Q: The target is a BON domain-containing protein: MVFKAATFHGTELYLESEQARRSALESAVANALAVAGGIDASDVTVTAAGQEIRLDGSVATLQEVRRATAVAESIRGVRLVRNRIVVG

The starting nanobody, numbered sequentially along its chain, is: QVQLVESGGGLVQPGGSLRLSCAASGFTFIIDRMGWYRQAPGKQRELVARFLNDGSTEYADSVKGRFTISGDNAKNTVYLQMNSLKPEDTAVYYCNARELLGPGDYEVELYWGQGTQVTVSS

All structures and binding outcomes here are computed predictions, not measurements.

Does the binder attach better after the swaps Asp105Tyr, Glu107Val and Leu110Gln in its CDR3 loop?

A: No, it is predicted to attach less well. In the starting parent, Asp105 and Glu107 form salt bridges with target Arg66 and Arg82, while Leu110 rests against target Glu73 and Arg79. The mutant cannot be placed reliably, perhaps because it gives up those charges and that hydrophobic packing.

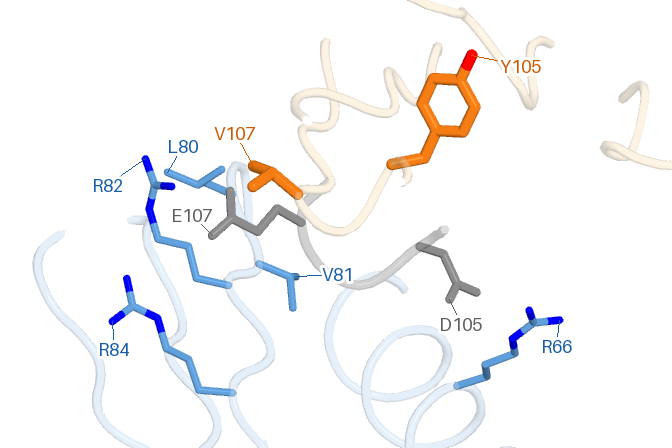
Asp105Tyr and Glu107Val are overlaid on the parent's pose, with old side chains gray, new ones orange and target residues, including Arg66 and Arg82, blue. Here and below, any dashes link polar atoms that lie close in one sampled model; the text follows the consensus of the predictions, so the two can differ.

Q: What do Tyr106Phe and Glu107Asp do to the strength of the complex?

A: They are predicted to weaken it. The parent's Tyr106 lies against target Val65, and its Glu107 pairs with target Arg82. Removing a hydroxyl and shortening an acid are modest changes, yet no dependable binding position emerges.

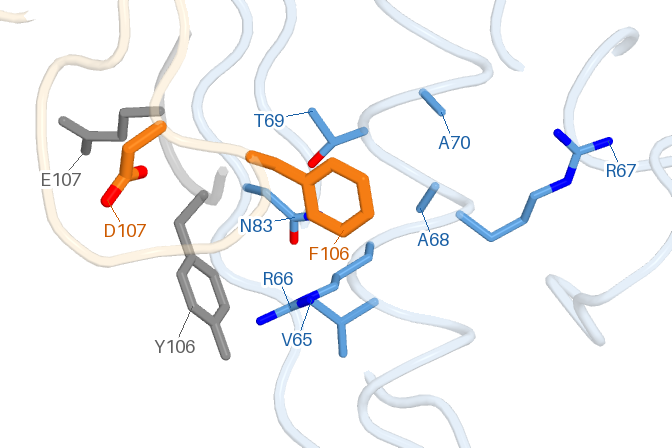
Tyr106Phe and Glu107Asp are overlaid near target Val65, Arg66 and Asn83.

Q: Do Asp105Tyr, Tyr106Val and Leu110Trp favour or disfavour binding?

A: They disfavour predicted binding. The swaps remove the acid facing target Arg66, shrink the residue on target Val65 and add bulk beside target Glu73. With the mutant's placement uncertain, any could be responsible.

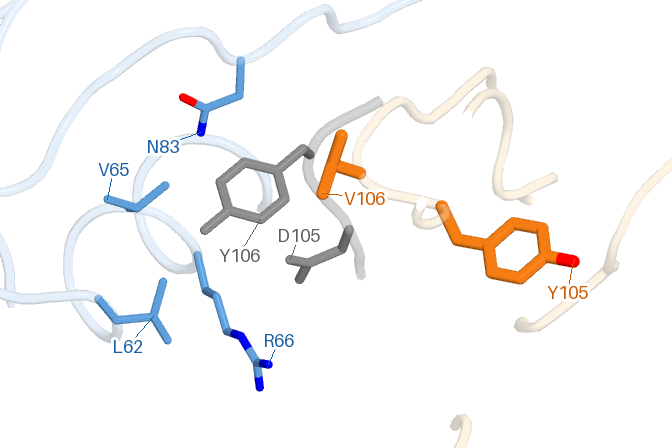
Tyr106Val and Asp105Tyr are overlaid near target Val65 and Arg66.

Q: Does the binder attach better with Asn53Ser, Tyr106Leu and Glu109Arg?

A: Yes, it is predicted to attach better, and this mutant becomes the parent. Leu106 keeps the backbone hydrogen bond with target Asn83 and now leans on that residue instead of Val65. Arg109 only grazes target Arg79 and Leu80, whereas glutamate packed against Leu80, and neighbouring Leu110 gains contact with target Val78. Ser53 in CDR2, like the asparagine, makes no lasting contact. No swap can be credited alone.

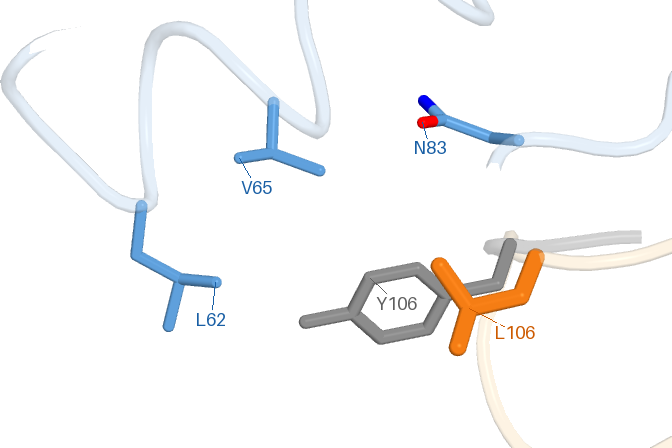
Tyr106Leu is shown with target Leu62, Val65 and Asn83.

Q: What do Arg33Tyr, Val108Leu and Leu110Ile do to the complex?

A: They weaken it greatly in the prediction. The parent's Arg33, in CDR1, forms a salt bridge with target Glu73, which tyrosine cannot do. Its Val108 and Leu110 bond backbone to backbone with target Val81 and Arg79, as adjoining strands do. Reshaping them may disturb that pairing, but the mutant has no trustworthy pose.

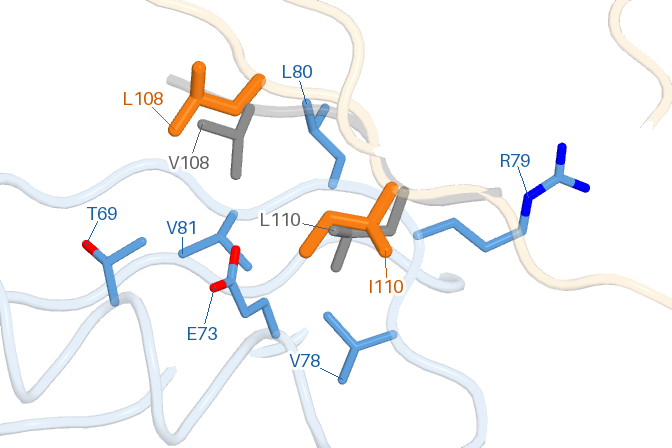
Val108Leu and Leu110Ile are overlaid near target Glu73, Arg79 and Val81.

Q: Is binding favoured by Pro103Glu, Leu106Tyr and Arg109Glu?

A: No, modelled binding is disfavoured. Tyr106 returns to target Val65 and Glu109 settles against target Arg79 and Leu80, but Leu110 loses target Val78. Binder position 103 has no stable contact either way. Two swaps restore starting residues, suggesting that Leu106, Arg109 or both contribute to the earlier gain.

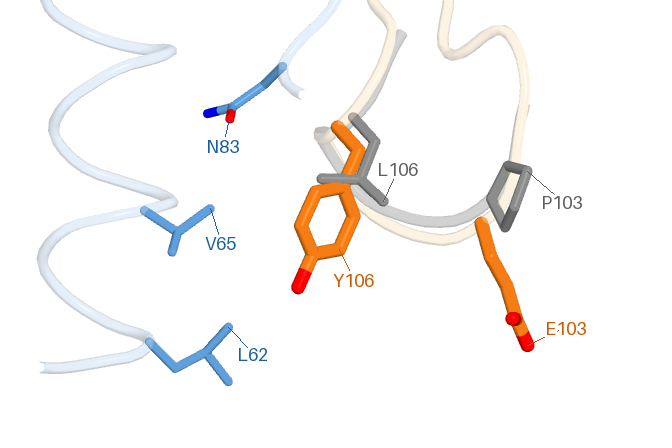
Leu106Tyr and Pro103Glu are shown with target Leu62, Val65 and Asn83.

Q: After Arg98Tyr, Val108Ala and Arg109Glu, does the binder attach better?

A: No, it is expected to attach far less well, and its placement is unresolved. The parent's Arg98, in CDR3, also pairs with target Glu73. Losing that charge, or trimming the valine lying on target Val81, plausibly costs more than changing the lightly engaged Arg109.

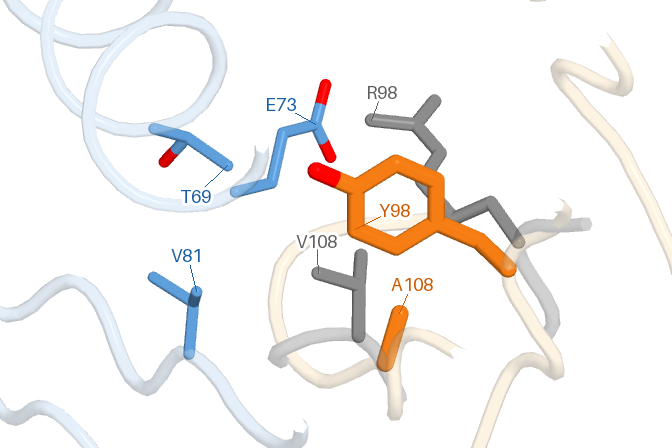
Val108Ala and Arg98Tyr are overlaid near target Thr69, Glu73 and Val81.

Q: How do Asp32Asn, Leu106Tyr and Arg109Glu affect the strength of the complex?

A: They lower its computed strength. The parent's Asp32, in CDR1, has no regular partner, and the other swaps again replace the leucine on target Asn83 and the arginine near target Leu80. This fits a preference for the parent's pair, though no reliable pose confirms it.

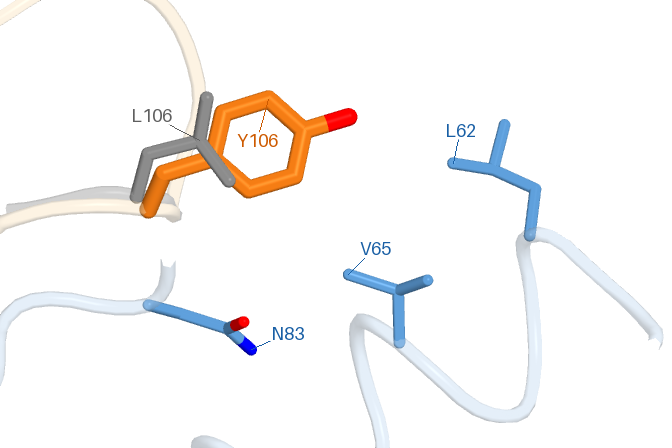
Leu106Tyr appears with target Leu62, Val65 and Asn83.

Q: Do Leu101Tyr and Val108Pro favour or disfavour binding?

A: They strongly disfavour predicted binding, leaving no convincing arrangement. The parent's Leu101 merely brushes target Leu80, but its Val108 pairs with the backbone of target Val81. Proline lacks an amide hydrogen and probably disrupts that pairing.

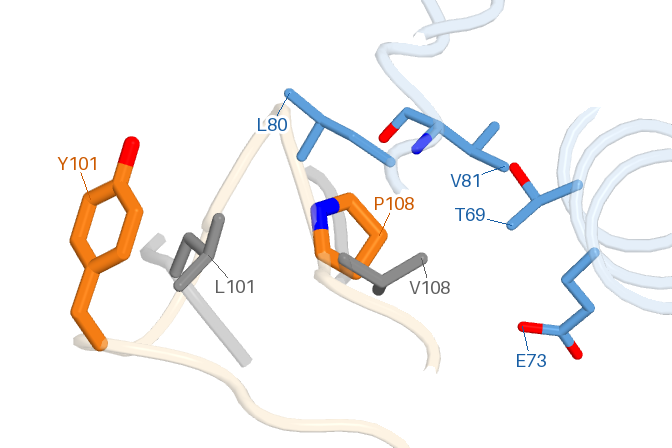
Val108Pro and Leu101Tyr are overlaid near target Leu80 and Val81.

Q: Is attachment better after Leu106Glu, Val108Thr and Leu110Asp?

A: No, predicted attachment is far worse. Hydrophobic side chains that lie against target Asn83, Val81 and Val78 all become polar or charged, and Asp110 might also repel target Glu73. That is inference, since the mutant's position is uncertain.

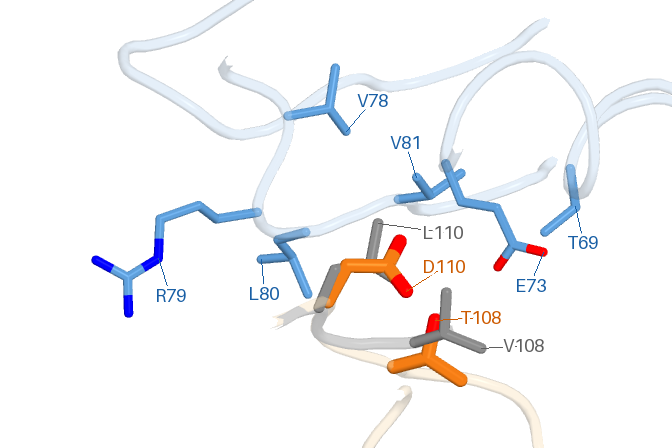
Leu110Asp and Val108Thr are overlaid near target Glu73, Val78 and Val81.

Q: What do Leu101Pro, Val108Ile and Leu110Arg do to the complex?

A: They are predicted to weaken it severely, with no clear pose. Arginine puts a charge where leucine meets target Val78, isoleucine adds bulk against target Val81, and proline may bend the loop near target Leu80. Their effects cannot be separated.

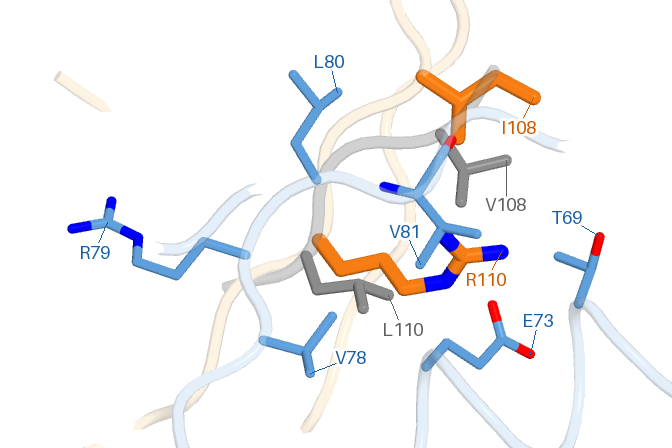
Val108Ile and Leu110Arg are overlaid near target Glu73, Val78 and Val81.

Q: Comment on whether Leu101Val, Val108Tyr and Arg109Tyr favour binding.

A: They heavily disfavour modelled binding. The parent's Leu101 and Arg109 only skim the target around Leu80, so the likelier problem is a large ring where valine fits against target Val81. No dependable structure is available to check this.

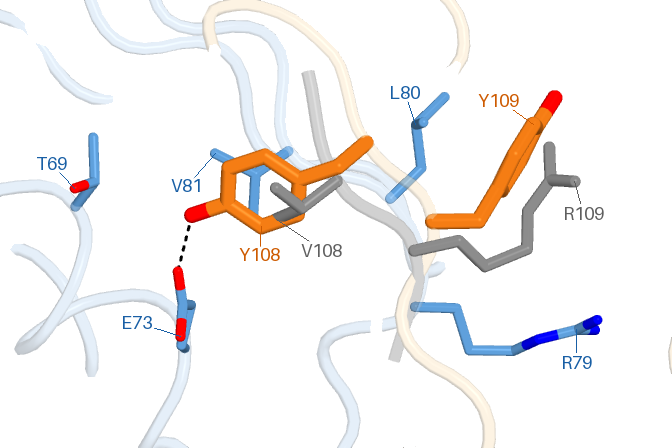
Val108Tyr and Arg109Tyr are shown with target Arg79, Leu80 and Val81.

Q: Does the binder attach better with Leu52Phe, Leu106Phe and Glu107Asp?

A: Yes, predicted attachment improves, making this the new parent. Phe106 trades contact with target Asn83 for packing across Leu62, Val65 and Arg66, and its backbone bonds to target Thr69 in place of Asp105's. Asp107 stays against target Arg82, adding a salt bridge with Arg84 and a hydrogen bond to the Asn83 backbone. Binder Arg109 and Trp112 settle onto target Leu80 and Arg79, while Leu110 loses target Val78. Position 52 in CDR2 has no persistent contact either way.

Phe106 and Asp107 fare worse in the starting design, so their value apparently depends on having Phe52, Ser53 or Arg109 alongside.

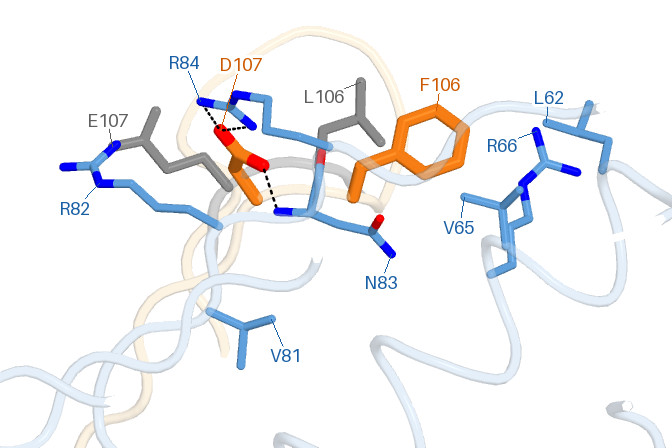
Leu106Phe and Glu107Asp are shown with target Val65, Arg66, Arg82 and Arg84.

Q: What do Arg33Lys, Arg50Met and Asp105Thr do to the strength of the complex?

A: They sharply reduce its predicted strength, and the binder sits differently. Lys33 keeps the salt bridge with target Glu73 and bonds to the backbone of target Arg79. Position 50 in CDR2, previously unengaged, meets target Leu80, while position 105 leaves target Thr69 for a backbone bond with Arg76. These new contacts belong to another, apparently poorer, arrangement.

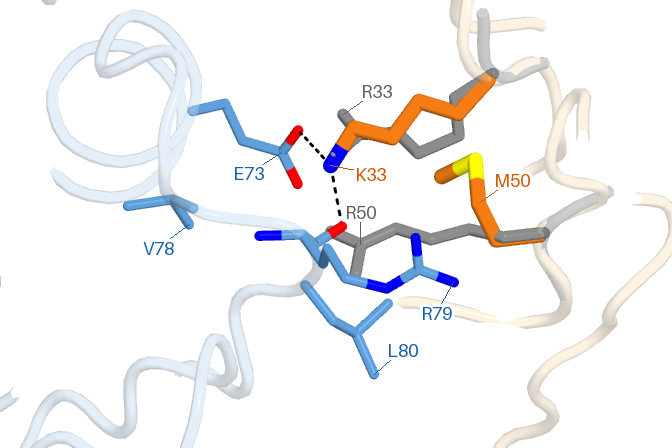
Arg33Lys and Arg50Met appear near target Glu73, Arg79 and Leu80, with the parent overlaid on the new pose.

Q: Do Arg33Asn, Leu101His and Phe106Ser favour or disfavour binding?

A: They greatly disfavour computed binding, and the mutant cannot be positioned with confidence. Asparagine lacks the charge for target Glu73, and serine is too small to cover target Leu62, Val65 and Arg66. Either loss probably outweighs altering Leu101's faint contact with target Leu80.

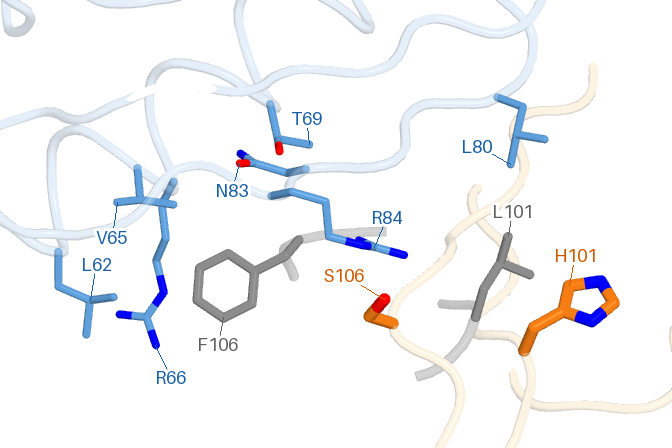
Phe106Ser and Leu101His are overlaid near target Val65, Arg66 and Leu80.

Q: After Asp105Gly and Phe106Leu, does the binder attach better?

A: Yes, it is predicted to attach better, and both swaps pass into the parent. Gly105, like the aspartate, only grazes target Thr69. Leu106 gives up target Leu62 but retains Val65, Arg66 and the bond to Thr69. The contacts do not explain the gain, though glycine's flexibility may ease the loop's shape.

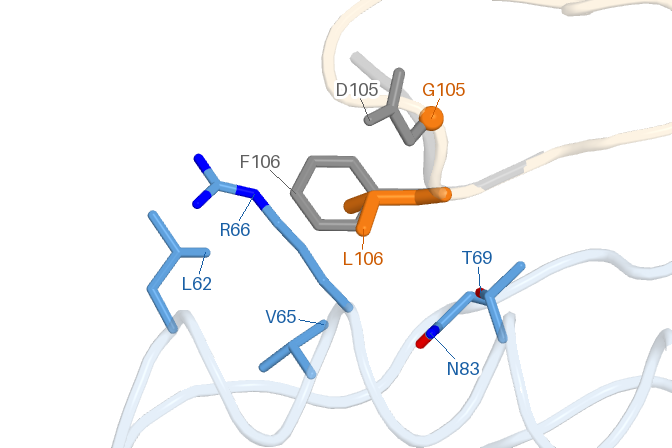
Phe106Leu and Asp105Gly are shown with target Val65, Arg66 and Thr69.

Q: What do Phe29Ser, Leu106Tyr and Asp107Glu do to the complex?

A: They are predicted to weaken it greatly. Tyr106 keeps leucine's contacts and adds target Asn83. Glu107 forms salt bridges with target Arg82 and Arg84 but loses the bond to the Asn83 backbone. Binder Val108 and Trp112 also lose their packing against target Glu73 and Arg79, so the larger side chains may shift the loop. Position 29 has no steady contact either way, but serine could unsettle CDR1.

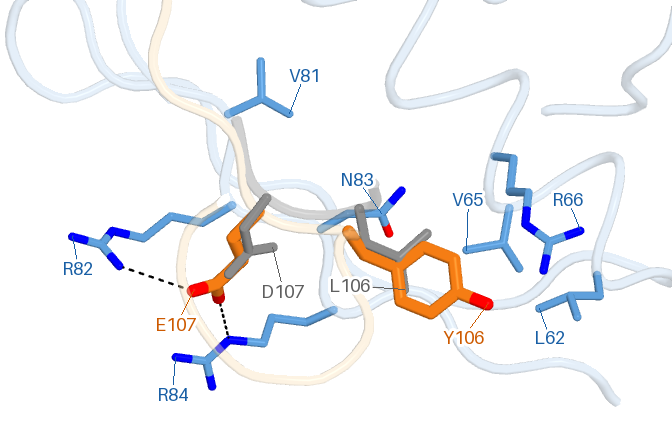
Leu106Tyr and Asp107Glu are shown with target Val65, Arg82, Asn83 and Arg84.

Q: Which design is best overall?

A: The one carrying Leu52Phe, Asn53Ser, Asp105Gly, Tyr106Leu, Glu107Asp and Glu109Arg. Its predicted binding is far better than the starting design's, with moderate confidence in the interface.

Its sequence is: QVQLVESGGGLVQPGGSLRLSCAASGFTFIIDRMGWYRQAPGKQRELVARFFSDGSTEYADSVKGRFTISGDNAKNTVYLQMNSLKPEDTAVYYCNARELLGPGGLDVRLYWGQGTQVTVSS

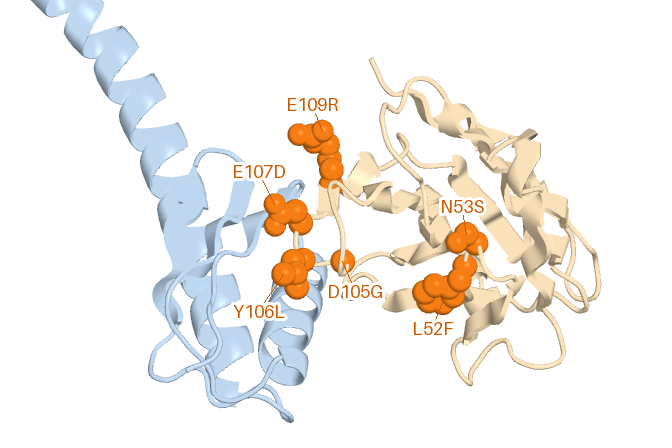
The final complex shows the target in pale blue, the binder in pale orange and side chains differing from the start as orange spheres.

Q: What does this target want from a binder?

A: The predictions favour a CDR3 whose backbone pairs with target Arg79 and Val81, through hydrophobic Leu110 and compact Val108, while binder Arg33 and Arg98 supply positive charge for target Glu73. Every mutant altering one of these binder positions fares worse, though always with other swaps present.

In the best design's setting, they also favour leucine at 106 against target Val65 and Arg66, flexible glycine at 105, and a short acid at 107 for target Asn83 and Arg84. Binder Arg109 packs against target Leu80 despite the like charge of nearby Arg82, and framework Trp112 and Gln39 meet target Arg79 and Arg76.

They argue against resizing binder positions 108 and 110 or making them polar, putting proline in the paired stretch, and replacing the arginines that face target Glu73.